The site considered here on YcnE, a putative monooxygenase from Bacillota, is rich in charged and polar residues, many of them in loops. Water already satisfies such groups, so an antibody must replace the hydrogen bonds it displaces while finding something to pack against. Every structure and verdict on binding below comes from a computed model of the interface, not from a measurement.

Target sequence: MKTKENLLLNVTYTTKPGKRTEFIKTLTQLGVVEQSKQESGNIRYDYFYPLNSDDQLYLVEIWEDSKALALHTQTEHYKQLQSCKNEYLMHTQIEKFYICTTQ

Starting antibody Fv: VH: QITLKESGPTLVKPTQTLTLTCTFSGFSLDTKYVGVSWIRQPPGKALEWLASIKYEDRKFNNPSLKSRLTVTKDTSKNQVVLTMTNMDPVDTATYYCARIYLSLYDNTLDVVWGQGTLVTVSS VL: DIQMTQSPSSLSTSVGDRVTITCRASQGISDVLAWYQQKPGKAPKLLIYAASKLESGVASRFSGSGSGTDFTFTISSLQPEDVATYFCQQLLRMPWTFGQGTKLEIK

Folding the sequences together gives this model.
Amino acid sequence: MKTKENLLLNVTYTTKPGKRTEFIKTLTQLGVVEQSKQESGNIRYDYFYPLNSDDQLYLVEIWEDSKALALHTQTEHYKQLQSCKNEYLMHTQIEKFYICTTQ
Amino acid sequence: QITLKESGPTLVKPTQTLTLTCTFSGFSLDTKYVGVSWIRQPPGKALEWLASIKYEDRKFNNPSLKSRLTVTKDTSKNQVVLTMTNMDPVDTATYYCARIYLSLYDNTLDVVWGQGTLVTVSS
Amino acid sequence: DIQMTQSPSSLSTSVGDRVTITCRASQGISDVLAWYQQKPGKAPKLLIYAASKLESGVASRFSGSGSGTDFTFTISSLQPEDVATYFCQQLLRMPWTFGQGTKLEIK
């Protein structure tokens, strides 16, 4: 039996000092989370606060595969997010994993 | 064999709330990539997707109707329920439920429709 | 929202003719597009998925092509039983949206 592999991205945004709240407000105004979840290839798209940092924001994404992620990068909500990153962010770190899920 | 059947009132007065039940067999809503969708078709007009409930209880509503729609499931009864508030004569349509399996990985779509139920909204 | 514009809205032609129906998406949808046939009083029937893949049990005279924004559905030789309304649906992103349909009739 072949195992289906999904694509997991753990993204850490490091914001400029004092800019995390403004970044979150912008994400909300752009509707990035809601629109990303409405993509047929999206399994998860959620932001989290790290307990021990005021200048970081975690994003957990799960996509069906690399095709689903590539389609995500072509959306208007993705492009809108990319265009505002330089205002708010110092650094973006991405960890990429292929994961197996039970059926 | 997968089957779905819509049930509920066929005549509703304006401003009332419509509740439709989709009773299905031959599949589980816990299956990955599977969902049940509500889709309507006014007489002689295009189909309009209303709402879906997918595996892991993820729910999606058409934004144009979002405040009016609630979709829920009862896995023990193999049922999905659509509630639509503040009905208006323009909501007169045939309402379908459908099982949709969609996987971009396999580039696969499988769709099974219920027979549909006509709901007339009239005084 | 991704809007699907279908052309023509109606078509009347002869048995044996080639029929071509098009759908244009307002945004790129890759190949995540389905074609349906609907006869009066009946639920839609899936004919084509992934823009070009024929559903099991569907006659080989039906075909689909396209990717991105422009899609074509073809009946290679029209048969009397093909009188119906045909429409496309994109499933890349919710709200999943349908074309307005093409009513196909025989002269």

HC and LC mark the antibody's heavy and light chains, and numbering runs sequentially along each chain shown. Each mutant makes one swap in the current lead, the best design so far, and is ranked against it.

## Mutant 1: HC Leu104

HC p.Leu104Phe alters a CDR-H3 leucine whose backbone hydrogen-bonds to target Glu64. The mutant ranks better and becomes the current lead. The phenylalanine lies against target Ser40, Gly41, Lys67, Ala68 and Leu71, suggesting that a broad ring covers this patch more fully than leucine can. HC Lys54 and HC Arg58 also gain hydrogen bonds to the target's backbone, although some contacts elsewhere are lost.

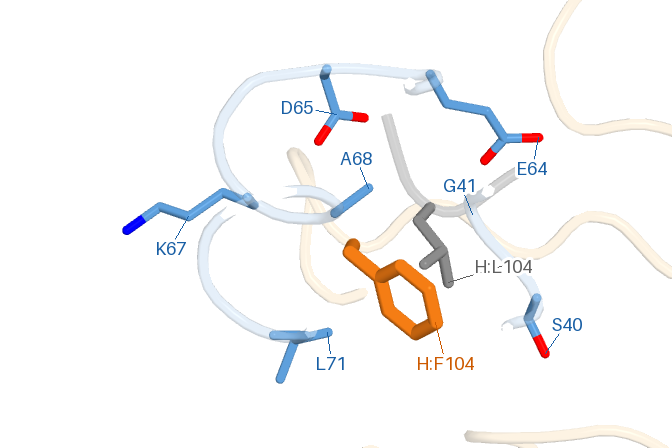
HC p.Leu104Phe, with the old side chain in gray, the new one in orange, and target residues including Ser40, Lys67 and Leu71 in blue. In every panel, a dashed line is a polar contact in that particular model; some don't hold up in repeat predictions, and the text doesn't count them.

## Mutant 2: HC Phe60

In CDR-H2, HC p.Phe60Gln replaces a ring that only grazes target Lys37. This mutant ranks far worse, and the model cannot place it reliably on the target. So light a contact does not explain so large a drop.

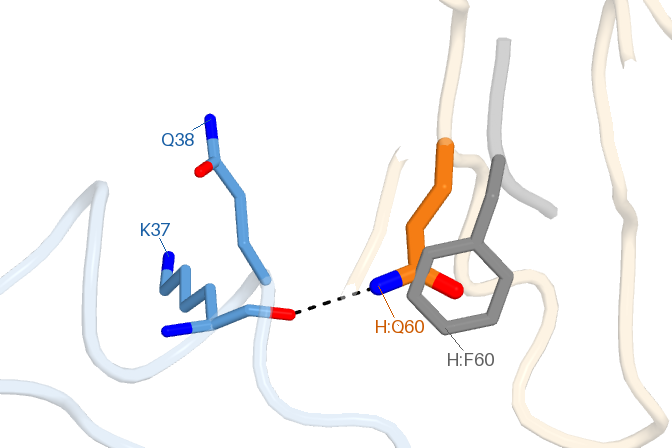
HC p.Phe60Gln beside target Lys37 and Gln38.

## Mutant 3: HC Lys32

HC p.Lys32Ser shortens a CDR-H1 lysine that hydrogen-bonds to the backbone of target Glu5 and Glu64. It ranks far worse, with no dependable model of the complex. Serine can donate a hydrogen bond, but probably cannot reach these partners.

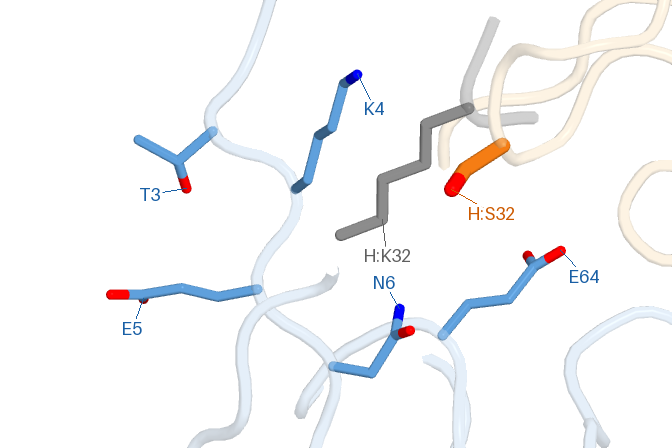
HC p.Lys32Ser, overlaid on the earlier design's pose, near target Glu5, Asn6 and Glu64.

## Mutant 4: HC Lys32

HC p.Lys32Leu puts a hydrocarbon in place of the same link to target Glu5 and Glu64. The result ranks far worse, and its position on the target is uncertain. Leucine offers bulk but no amino group, which is probably what the backbone carbonyls need.

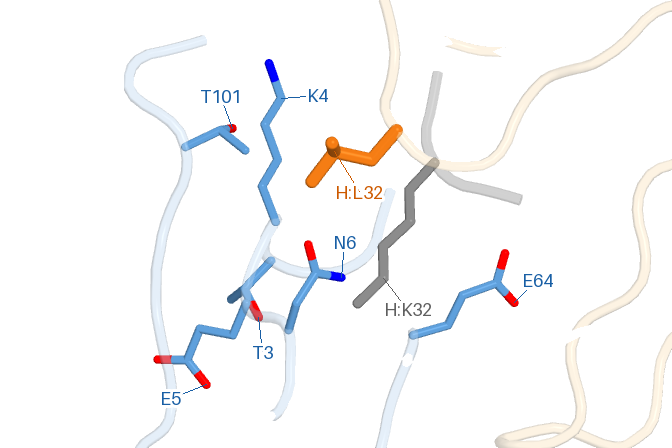
HC p.Lys32Leu, overlaid on the earlier design's pose, near target Lys4, Glu5 and Glu64.

## Mutant 5: LC Arg93

The CDR-L3 swap LC p.Arg93Asn removes an arginine that rests against target Glu39 and His77 and hydrogen-bonds to the latter. The mutant ranks worse. Asparagine merely brushes target Gln38, Glu39 and Ser40, and HC Arg58 loses its bond to the backbone of target Ile43. A short polar side chain seems to give up packing without replacing it.

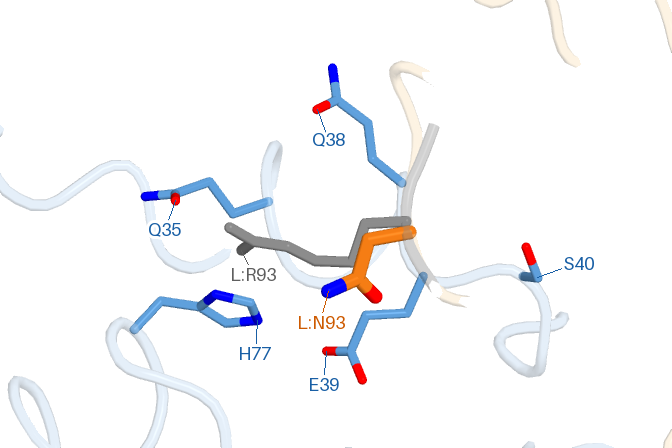
LC p.Arg93Asn among target Gln38, Glu39, Ser40 and His77.

## Mutant 6: HC Lys32

HC p.Lys32Tyr installs an aromatic ring where lysine bonds to the backbone of target Glu5 and Glu64. It ranks far worse, and no convincing bound arrangement emerges. A neutral hydroxyl on a rigid ring is apparently a poor substitute for a charged amine on a flexible chain.

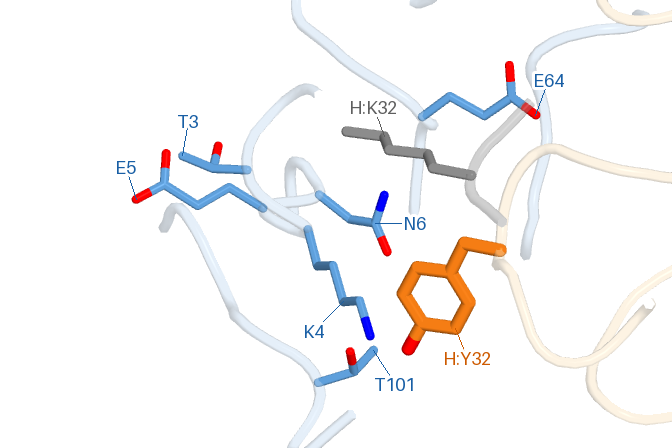
HC p.Lys32Tyr, overlaid on the earlier design's pose, near target Glu5, Asn6 and Glu64.

## Mutant 7: HC Tyr105

HC p.Tyr105Phe takes the hydroxyl off a CDR-H3 ring that leans on target Asp65. This one ranks worse than the current lead. Phenylalanine keeps the packing and adds a hydrogen bond to Asp65 through its own backbone. Meanwhile, HC Arg58 trades its bond to target Ile43 for a salt bridge with target Glu64. The hydroxyl may suit these polar surroundings, but the contacts give no clear cause.

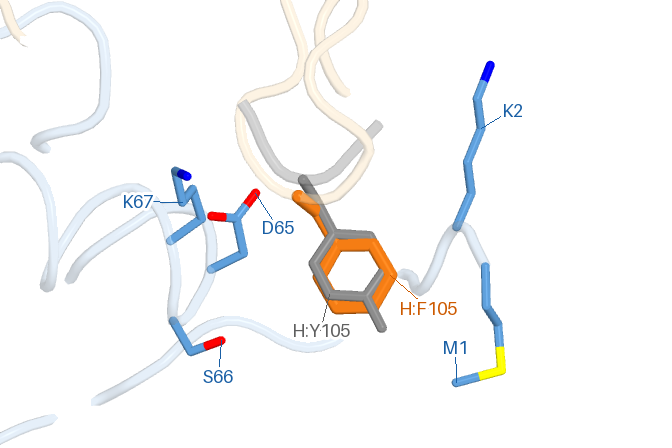
HC p.Tyr105Phe near target Lys2, Asp65 and Lys67.

## Mutant 8: LC Met94

LC p.Met94Tyr changes a CDR-L3 residue joined to target Gln38 by a backbone-to-backbone hydrogen bond. Ranking better, the mutant takes over as the current lead, with HC Phe104 retained. Tyrosine makes the same backbone bond, so the contacts leave the gain unexplained.

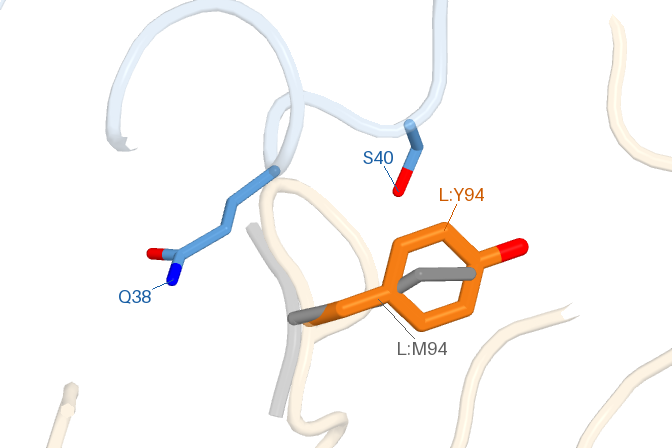
LC p.Met94Tyr beside target Gln38 and Ser40.

## Mutant 9: HC Phe104

HC p.Phe104Asp substitutes a small acid for the ring spanning target Ser40, Gly41, Lys67, Ala68 and Leu71. The mutant ranks far worse. Aspartate keeps only the packing with Lys67 and Leu71, and forms no salt bridge to that lysine. Together with the leucine comparison, this suggests that the patch rewards broad nonpolar cover.

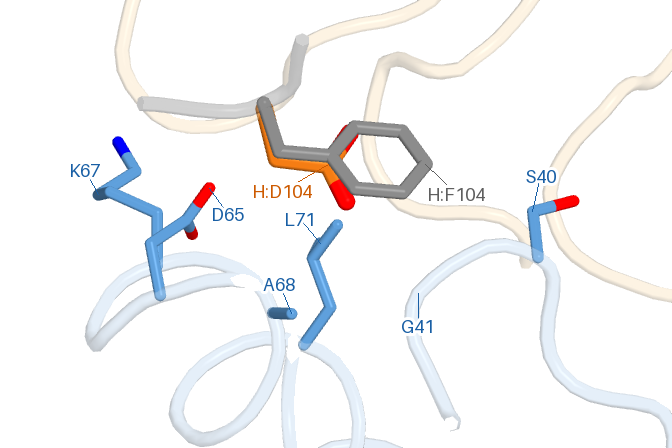
HC p.Phe104Asp among target Ser40, Gly41, Lys67, Ala68 and Leu71.

## Mutant 10: HC Lys32

HC p.Lys32Arg exchanges one positive side chain for another. In the current lead, the lysine bonds to the backbone of target Thr3, Glu5 and Glu64 and lies along Thr3 and Lys4. Arginine ranks far worse. It settles instead against target Thr101 and Gln103, at the other end of the sequence. Charge alone seems insufficient, and lysine's slim shape and compact tip probably matter too.

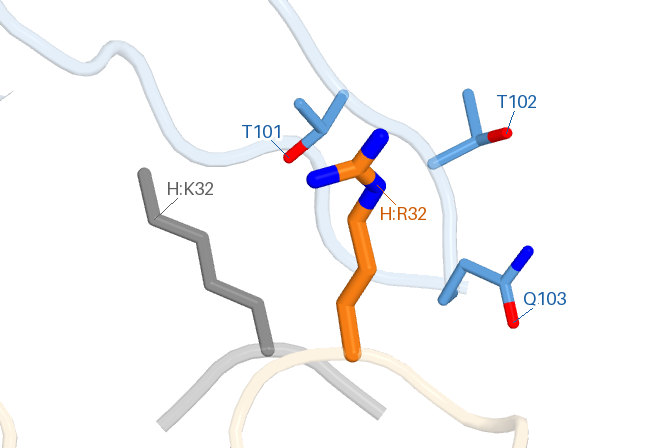
HC p.Lys32Arg, with the old binder overlaid on the new pose, near target Thr101, Thr102 and Gln103.

## Mutant 11: HC Phe60

HC p.Phe60Gln is now made in the lead carrying LC Tyr94, where the ring still only skims target Lys37. It ranks about the same and is not kept. Glutamine hydrogen-bonds to the Lys37 backbone. Elsewhere, HC Tyr55 loses a bond to target Glu64, while HC Glu56 no longer sits close to that like charge, and these changes may offset each other. The contrast with mutant 2 shows that a swap's predicted effect can depend on its background.

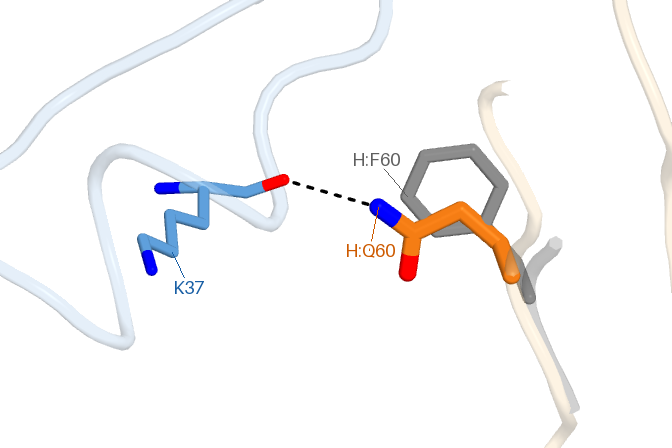
HC p.Phe60Gln beside target Lys37.

## Mutant 12: LC Arg93

LC p.Arg93Ile places a branched hydrocarbon where arginine touches target Glu39 and bonds to His77. The mutant ranks far better and is carried forward as the current lead. Isoleucine nestles against target Gln38, which HC Phe60 now contacts too. HC Tyr105 gains packing with target Lys4, and HC Lys32 shifts a bond from the backbone of target Glu5 to that of Lys4. Nonpolar bulk here may seat the whole interface better than arginine or asparagine does.

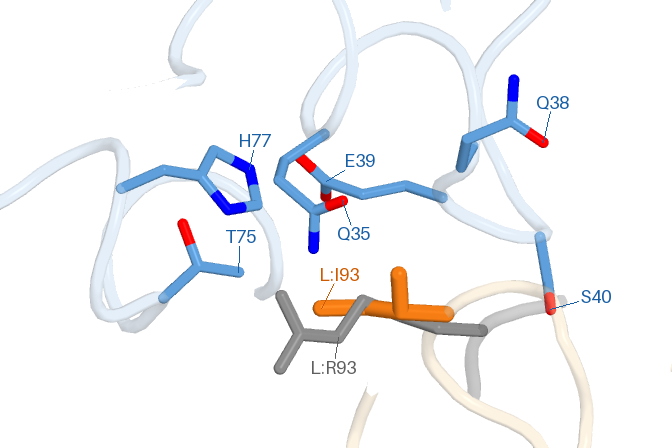
LC p.Arg93Ile among target Gln38, Glu39 and His77.

## Mutant 13: LC Gln27

In CDR-L1, LC p.Gln27Asp replaces a glutamine in glancing contact with target Glu76. The swap ranks far worse. Aspartate's contact with Glu76 is just as faint. Repulsion between the acids is plausible, since charges act at a distance, but the contacts alone do not account for the size of the loss.

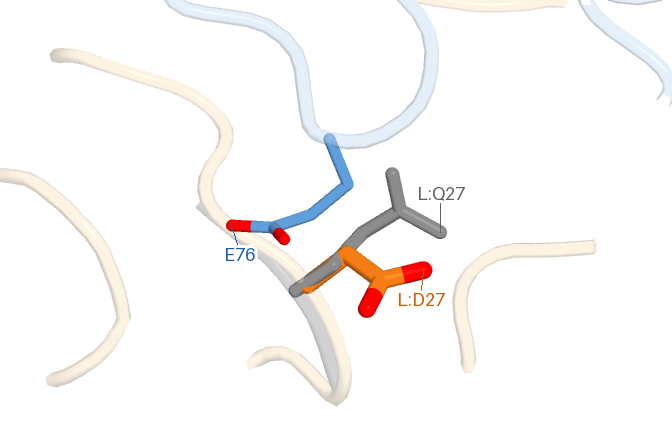
LC p.Gln27Asp near target Glu76.

## Mutant 14: LC Ile93

LC p.Ile93Val trims a carbon from the side chain resting on target Gln38. The shorter version ranks worse. Valine meets target Glu39 instead, HC Tyr105 loses its packing with target Thr3 and Lys4, and HC Lys32 exchanges its bond to target Asn6 for one to the Glu5 backbone. Size appears to count here as well as nonpolar character.

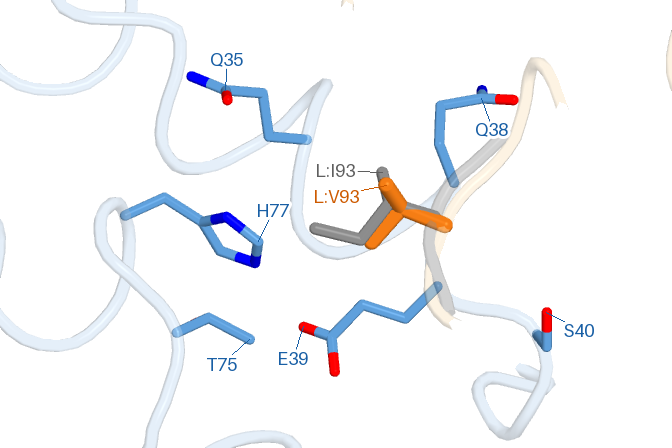
LC p.Ile93Val among target Gln38, Glu39 and His77.

## Mutant 15: HC Lys54

HC p.Lys54Gly removes a CDR-H2 side chain that bonds to the backbone of target Ser40 and forms a salt bridge with target Glu64. Without it, the design ranks worse. Glycine makes no lasting contact, and HC Tyr55 also loses its hold on Glu64. The lysine probably both balances that acid and helps position its neighbor.

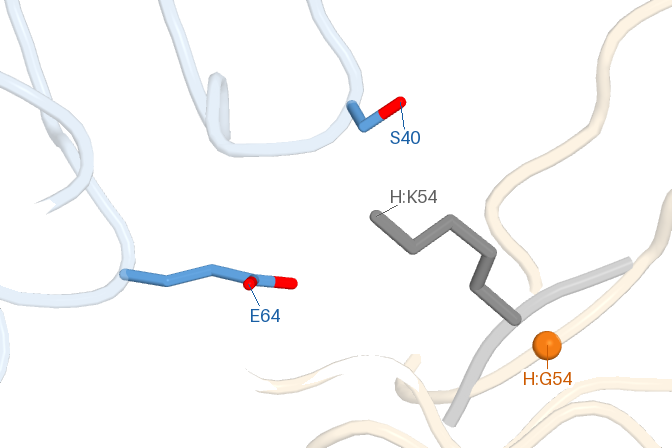
HC p.Lys54Gly near target Ser40 and Glu64.

## The final design

The best design overall is mutant 12, which combines HC p.Leu104Phe, LC p.Met94Tyr and LC p.Arg93Ile. It ranks far better than the start, and its interface is predicted with confidence.

Final sequence: VH: QITLKESGPTLVKPTQTLTLTCTFSGFSLDTKYVGVSWIRQPPGKALEWLASIKYEDRKFNNPSLKSRLTVTKDTSKNQVVLTMTNMDPVDTATYYCARIYLSFYDNTLDVVWGQGTLVTVSS VL: DIQMTQSPSSLSTSVGDRVTITCRASQGISDVLAWYQQKPGKAPKLLIYAASKLESGVASRFSGSGSGTDFTFTISSLQPEDVATYFCQQLLIYPWTFGQGTKLEIK

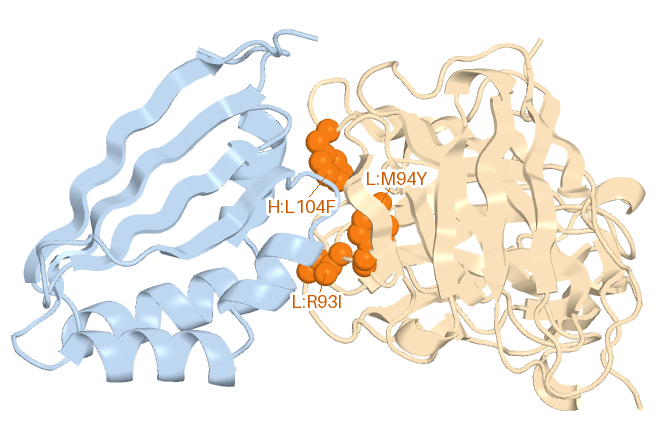
The whole final complex, with the target in pale blue, the binder in pale orange, and side chains that differ from the start as orange spheres.

## What this target wants

The predictions favor well-fitted nonpolar side chains within a polar network. These are a phenylalanine at HC 104, spanning the target's Ser40 loop and Leu71 helix, and an isoleucine at LC 93 against target Gln38. Tyrosine is preferred to methionine at LC 94 and to phenylalanine at HC 105.

For the polar network, the models favor lysine at HC 32, reaching the target's backbone, and at HC 54, pairing with target Glu64. HC Arg58 bonds to the backbone around target Asn42, while the CDR-L3 backbone holds target Gln38 and Ser40.

The predictions argue against aspartate at HC 104 or LC 27, asparagine or valine at LC 93, glycine at HC 54, and every replacement tried for HC Lys32, even arginine. Glutamine at HC 60 is at best neutral, so they favor keeping the phenylalanine there.